# Substitutions in a nanobody against Moraxella peroxiredoxin

The target was a thioredoxin-dependent peroxiredoxin from Moraxella.

Target sequence: MLQNSNETIVLPSFELTMVAADTQEATSVQLNQLLNQSHQGLILYFYPKDNTQGCSIQAMDFSHHKAKLESLGFYILGVSRDGIKSHQNFINKKALSIDLISDTDEKLCQYYDVIKEKKMYGKTHLGVVRSTFVYNKNGEMIGSFRDVKAKEHVDKILDFIENQAH

Starting nanobody: QLQLVESGGGLVQPGGSLRLSCEASGFTLSDNLTAWYRQAPGKQRELVAFIARGNKTGYADSVKGRFTISRDNAKNTVYLQMNSLRPEDTAIYYCAKRVVGSDYNIRMYWGKGTPVTVSS

Folding the sequences together gives this model.
């Protein structure tokens, strides 16, 4: 079930590394500048790891709906702790059209508090919990969806966005 | 009752230093995120620095290298050391803490703010 947690997180001005899907070049960006330059809102989603089954489904679904979501005024940006090379490979292998943030120092993940303890084979490790945050064009958070399932998630985000237009 | 109380603001000349404090009462500071935000007149509130689980920190680019956030769990206090202050740092500085309530909802608690003026 998709739950909006009603929290509000101020959009940070961190310098971030972004891999552009169309050029596969890594550039330095700030989220507030991206929104200002495009006059768009932002769908910022966090996923555990490149080229895994759930993360691939989600990224491909966002890529499929990119034109629709951008026509509704929202830029899509995926975030994981993977490096630049991994993102480049992921974009190529899955033919993704969405841009990806490489958060290797976990700065953005820690700020959004998406890293939680997980048990695997009797050991505790820290992992990214699949989450999506939606900002309007004024930089205000309008949706906060934590611990979401990859399947059908993008359709639910699209429904959420379309209901904001009413 | 749950409170965050900021202190240490004031008037300072460019190039000077201030140390802001944020003392929590009614709850214990933990590995959860605590952050400093600021808002200048006519501007949107912006993140300055945060300290999170495992003492992981992050800084806005505009303050990186000049400001240091730290935490003293024994005093239930988070600090912001502000060095090499500039007129552009003039703002009301707010402490905020993330809290998970008994209903498992996530909330941010805000202090009342402490003003900082950097001026000749």
């Amino acid at each position: 079930m998709l739950q909006n947690s009603n929290e509000t997180i101020v959009l940070p001005s961190f310098e971030l590394t972004m891999v552009a899907a169309d050029t596969q070049e890594a550039t330095s960006v700030q989220l507030n500048q991206l929104l200002n330059q495009s006059h768009q809102g932002l769908i910022l989603y966090f996923y555990p790891k490149d080229n895994t089954q759930g993360c691939s489904i989600q990224a491909m679904d966002f890529s499929h709906h990119k034109a629709k979501l951008e026509s509704l005024g929202f830029y899509i940006l995926g975030v994981s702790r993977d490096g630049i090379k991994s993102h480049q490979n992921f974009i190529n292998k899955k033919a993704l059209s969405i841009d990806l943030i490489s958060d290797t120092d976990e700065k953005l993940c820690q700020y959004y508090d998406v890293i939680k303890e997980k048990k695997m084979y009797g050991k505790t490790h820290l992992g990214v919990v699949r989450s999506t945050f939606v900002y309007n064009k004024n930089g205000e958070m309008i949706g906060s969806f934590r611990d979401v399932k990859a399947k059908e998630h993008v359709d639910k985000i699209l429904d959420f966005i379309e209901n904001q237009a009413h | 009752q749950l409170q965050l109380v900021e202190s240490g603001g004031g008037l300072v000349q460019p190039g000077g230093s201030l140390r802001l404090s944020c003392e929590a009462s009614g709850f214990t500071l933990s590995d959860n995120l605590t952050a400093w935000y600021r808002q200048a007149p006519g501007k949107q509130r912006e993140l300055v620095a945060f300290i999170a689980r495992g003492n992981k920190t992050g800084y806005a680019d505009s303050v990186k290298g000049r400001f240091t956030i730290s935490r003293d769990n024994a005093k239930n206090t988070v600090y912001l050391q502000m060095n090499s202050l500039r007129p552009e740092d003039t703002a009301i500085y707010y402490c905020a803490k993330r809290v998970v309530g008994s209903d498992y909802n996530i909330r941010m608690y805000w202090g009342k703010g402490t003003p900082v003026t950097v001026s000749s």

All structures and changes in binding described here came from computation, not from measurement.

## R98->E

The first variant reversed a charge in the nanobody's CDR3, where R98 lay near another positive residue, the target's R146. R98->E was predicted to impair binding severely, and the starting design remained the parent, the basis for further substitutions.

No reliable binding pose emerged. Although glutamate might have relieved repulsion with R146, the target also had acidic residues in this area, including D113, which may have made a negative charge unwelcome.

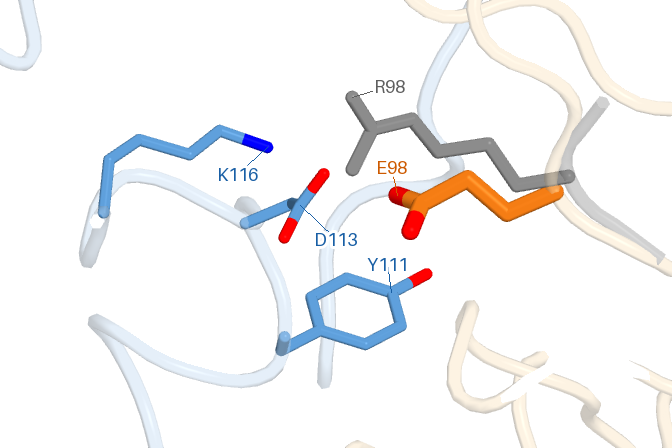
R98->E is overlaid on the parent's pose, with the old side chain in gray, the new one in orange, and target residues Y111, D113 and K116 in blue. Dashes in these pictures mark polar contacts in a single prediction; only those that persist from model to model count as bonds in the text.

## L33->M

In CDR1, L33 rested against the target's Y111. Replacing it with methionine, also hydrophobic but more flexible, was predicted to be tolerated without benefit, so the parent was kept.

M33 preserved the Y111 contact, suggesting that either side chain could serve. Elsewhere, the binder's R98 gained a salt bridge to target E7, but its R53 approached the positive target K116 and its D61 lost a hydrogen bond to the backbone of target E15.

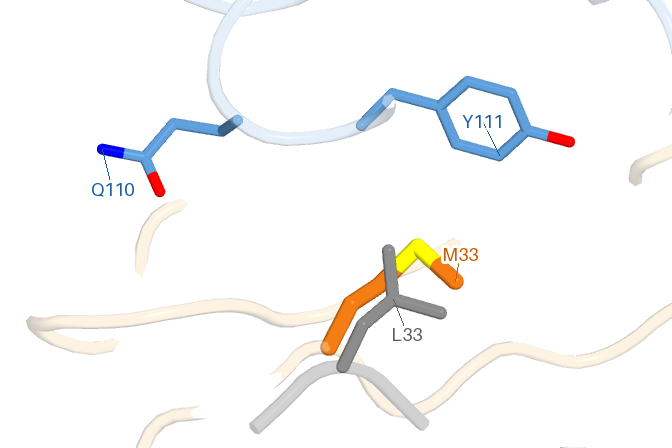
L33->M is shown with target residues Q110 and Y111.

## F50->L

The ring of F50 in CDR2 lay against target residues F14, K107, Q110 and Y111. Substituting leucine was predicted to be highly damaging, and phenylalanine was retained.

The variant could not be placed on the target with confidence. Leucine is hydrophobic, but it probably lacked the broad, flat surface needed to meet this partly aromatic patch.

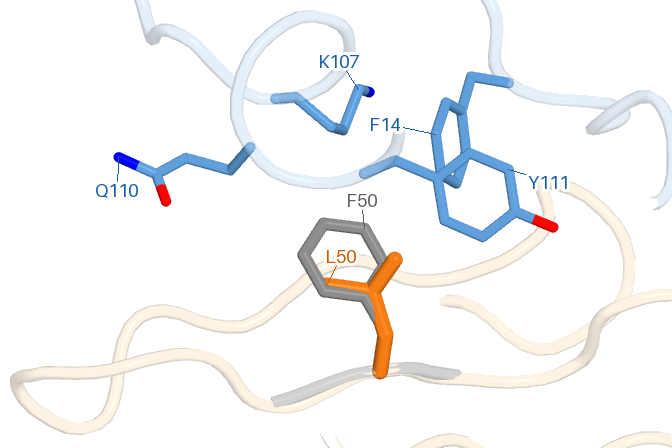
F50->L is overlaid on the parent's pose beside target residues F14, K107, Q110 and Y111.

## R53->K

R53 in CDR2 only grazed the target's Q110, I115 and L126. Exchanging it for lysine left predicted binding essentially unchanged, and the substitution was not adopted.

K53 made similarly faint contact with target Q110 and E117. With the charge conserved and little packing at stake, the exchange apparently mattered little.

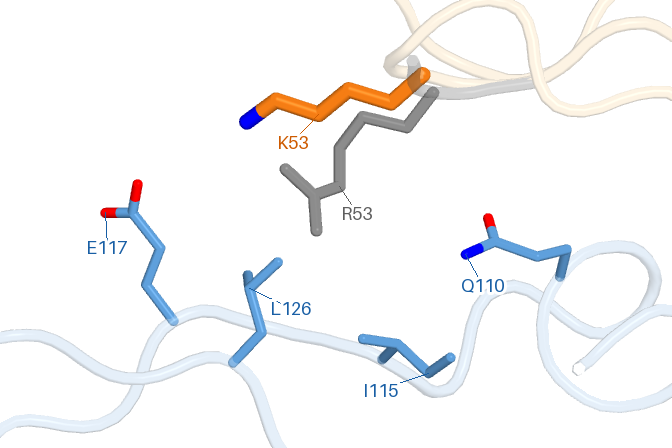
R53->K is shown with target residues Q110, I115, E117 and L126.

## G58->A

G58->A added a methyl group in CDR2, where glycine had been just within reach of the target's F14 and K107. The predicted effect was neutral, and the parent kept glycine.

A58 settled against target K107, while contact with target F14 was lost by the binder's F50 and gained by its D61. The methyl group seemed to redistribute packing without improving it.

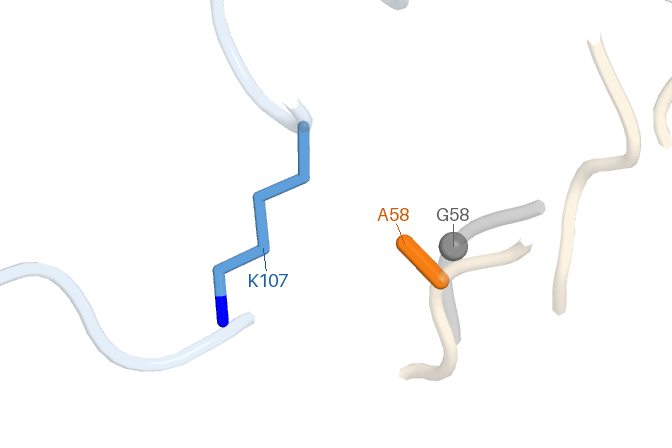
G58->A is shown with target residue K107.

## V100->Y

V100 in CDR3 had no consistent contact with the target. Replacing it with tyrosine was predicted to improve binding, and this variant became the parent.

Y100 lay against the target's D113 and formed a hydrogen bond with it. The longer side chain probably bridged a gap that valine could not, while its hydroxyl group suited an acidic partner.

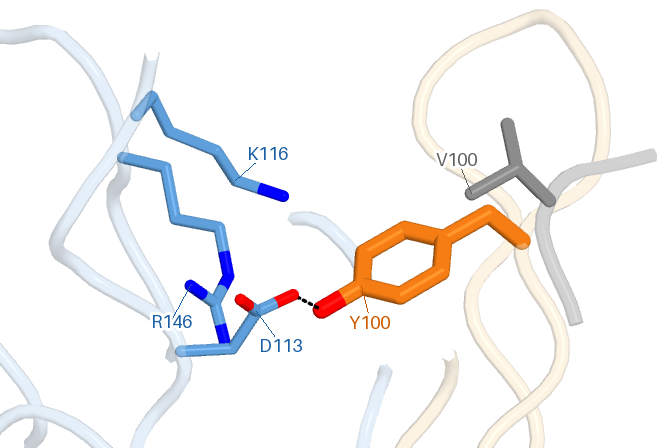
V100->Y is shown with target residues D113, K116 and R146.

## F50->V

In the new parent, valine replaced the CDR2 ring that contacted target F14, K107, Q110 and Y111. F50->V was predicted to impair binding greatly and was discarded.

Modelling gave no dependable arrangement of the complex. Being short and branched near the backbone, valine presumably left much of the ring's space empty.

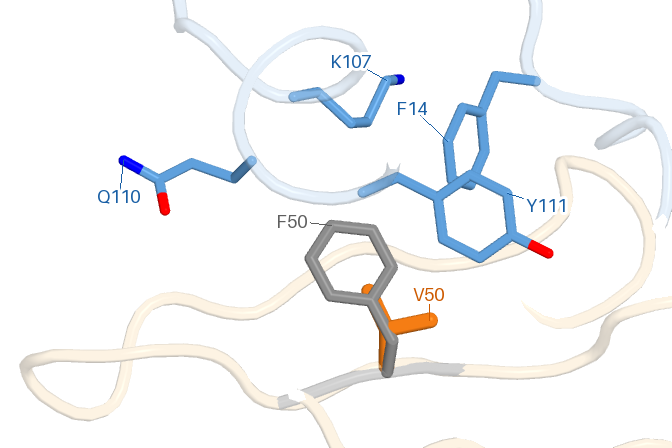
F50->V is overlaid on the parent's pose beside target residues F14, K107, Q110 and Y111.

## G58->K

This variant put a long, positive side chain in CDR2, where G58 had lightly brushed target F14 and K107. G58->K was predicted to be very damaging, so the parent stood.

There was no trustworthy pose to inspect. Since alanine had been tolerated, lysine's bulk or its repulsion from target K107 was a likelier cause than a strict need for glycine.

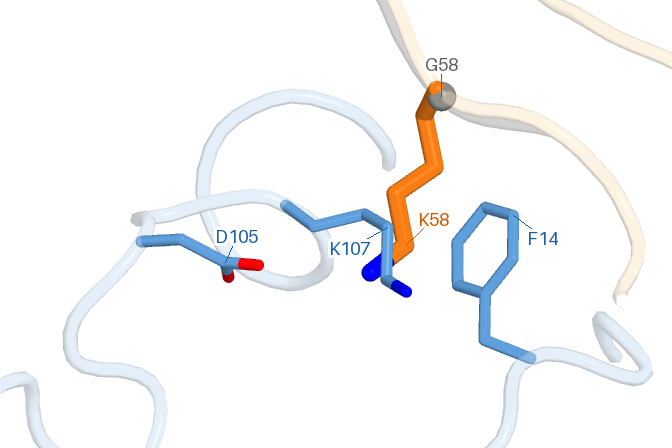
G58->K is overlaid on the parent's pose beside target residues F14, D105 and K107.

## F50->T

F50->T placed a small, polar residue where the binder's phenylalanine had met target F14, K107, Q110 and Y111. A large loss of binding was predicted, and F50 stayed.

The binding geometry was left uncertain. As the hydrophobic leucine and valine had also fared poorly, loss of the ring was a simpler explanation than threonine's polarity.

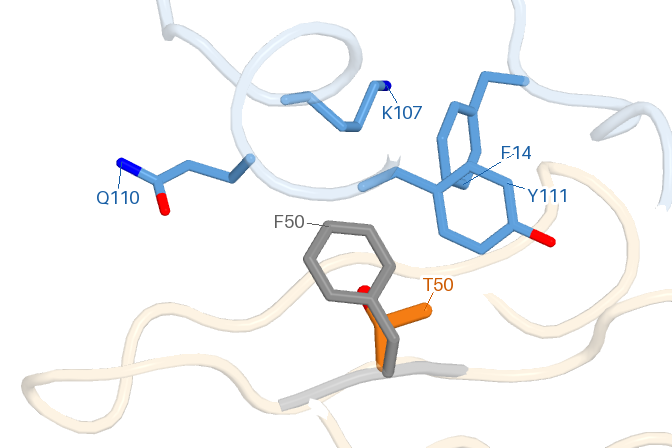
F50->T is overlaid on the parent's pose beside target residues F14, K107, Q110 and Y111.

## Y104->M

Y104 in CDR3 leaned on Q3 and S5, near the target's N terminus. Methionine was predicted to be tolerated here, but it offered no gain and was not carried forward.

M104 made no lasting contact with the target, which suggested that the tyrosine's packing had contributed little.

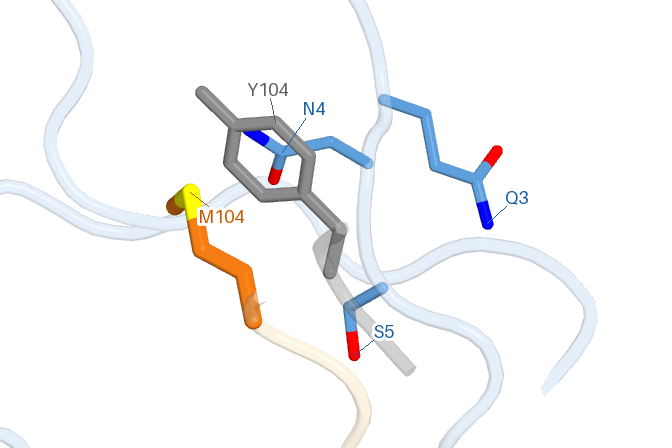
Y104->M is shown with target residues Q3, N4 and S5.

## G101->D

G101->D introduced a negative charge at a CDR3 position with no stable target contact. The substitution was predicted to be advantageous and joined Y100 in the parent.

D101 likewise found no steady partner, so direct contact did not explain the gain. However, the binder's R98 now touched target D113, and its Y100 formed a hydrogen bond with target K116. Aspartate may have acted indirectly, restricting a flexible loop and positioning its neighbours.

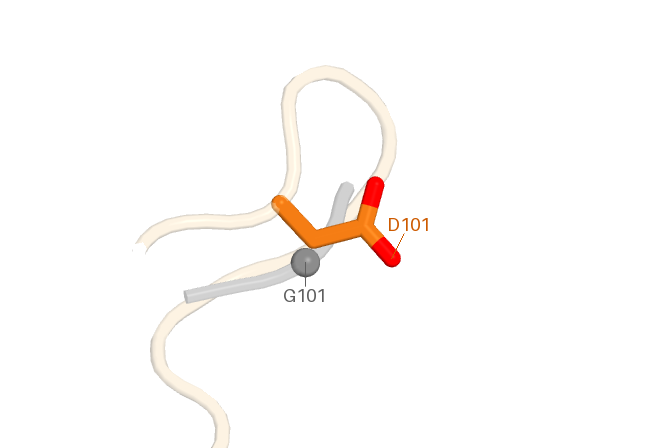
G101->D is shown with no target residue close enough to be drawn.

## N32->S

N32 in CDR1 did not engage the target consistently. Changing it to the smaller serine was predicted to make no appreciable difference, and the parent was unchanged.

S32 also stayed out of regular contact, although the binder's Y104 picked up a contact with target Q3. This polar exchange was probably too peripheral to matter.

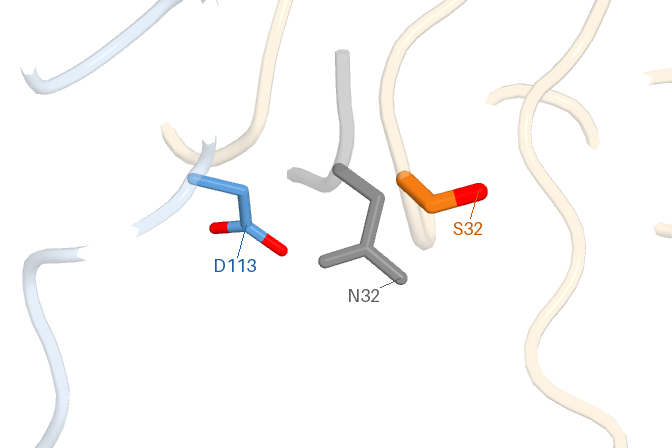
N32->S is shown with target residue D113.

## K56->F

In the parent, K56 of CDR2 rested on the target's Q110. Substituting phenylalanine was predicted to improve binding, and F56 was carried forward with Y100 and D101.

The ring kept the Q110 contact and extended over target E106 and K107. Even charged side chains have hydrocarbon segments, and covering these may have supplied the benefit. Elsewhere, binder Y104 gained contact with target Q3. The two contacts that had arrived with D101 disappeared, so they were apparently dispensable in this variant.

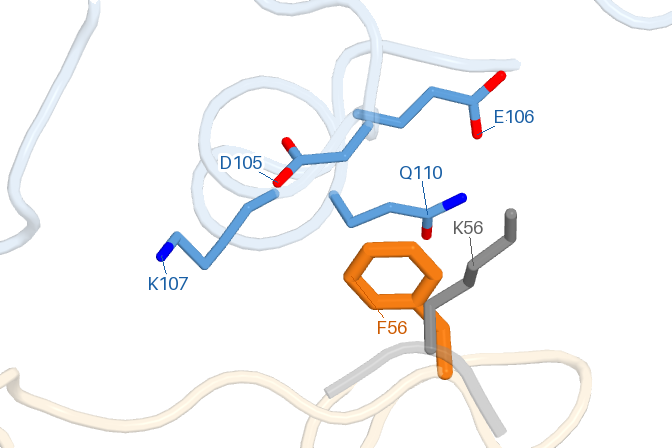
K56->F is shown with target residues D105, E106, K107 and Q110.

## M108->N

M108 in CDR3 made only glancing contact with the target's T8. Replacing it with the shorter, polar asparagine was predicted to be severely damaging, and methionine was kept.

No convincing pose was found, and so slight a contact did not explain so large an effect. Methionine may instead have supported the shape of CDR3.

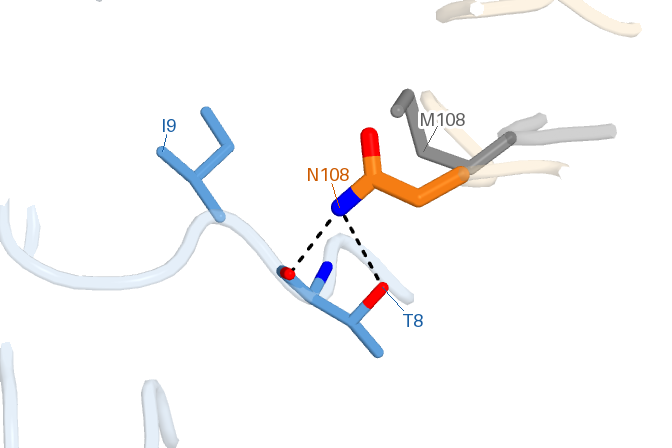
M108->N is overlaid on the parent's pose beside target residues T8 and I9.

## F50->Y

F50->Y added a hydroxyl group to the CDR2 ring seated against target F14, K107, Q110 and Y111. It was predicted to impair binding sharply and was rejected.

Y50 still touched F14, Q110 and Y111 and formed a hydrogen bond to the backbone of K107, but the nanobody shifted. Salt bridges from binder R53 to target D113 and from binder R98 to target E7 were lost, and R98 also moved away from target R146. Accommodating the hydroxyl probably cost more across the interface than the new bond returned.

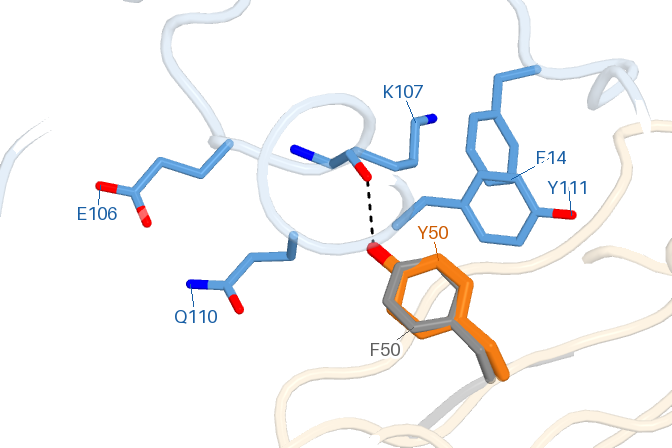
F50->Y is shown with target residues F14, E106, K107, Q110 and Y111.

## The final design: K56->F/V100->Y/G101->D

The best design combined K56->F/V100->Y/G101->D. It was predicted to bind far better than the starting nanobody, and its interface was modelled with confidence.

Final sequence: QLQLVESGGGLVQPGGSLRLSCEASGFTLSDNLTAWYRQAPGKQRELVAFIARGNFTGYADSVKGRFTISRDNAKNTVYLQMNSLRPEDTAIYYCAKRVYDSDYNIRMYWGKGTPVTVSS

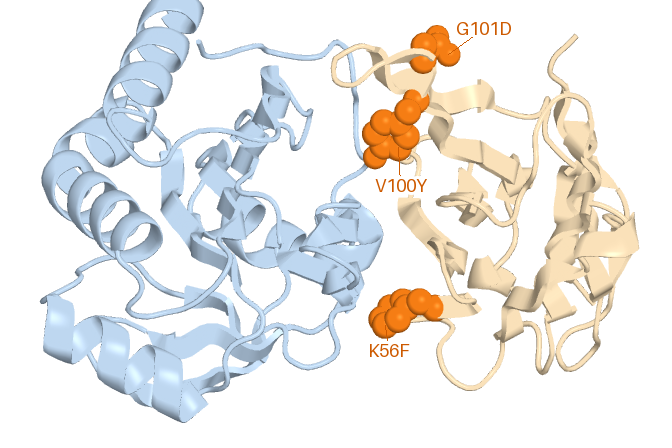
The final complex is shown with the target in pale blue, the binder in pale orange and the side chains of K56->F/V100->Y/G101->D as orange spheres.

## What this target wanted from a binder

The predictions favored a hydrophobic core over target F14 and Y111, formed by binder L33, L47 and F50, with Y37 adding a hydrogen bond to Y111. Position 50 suited only phenylalanine among the residues tried, whereas position 33 also accepted methionine.

Around that core, they favored phenylalanine at binder position 56 to cover target E106, K107 and Q110, tyrosine at 100 to reach target D113, and aspartate at 101, possibly for loop shape. Binder positions 32, 53 and 104 each tolerated the one alternative tried.

The binder substitutions to avoid, according to the predictions, were removing or hydroxylating the ring at 50, putting lysine in place of a small residue at 58, reversing the charge of R98, and replacing M108 with asparagine.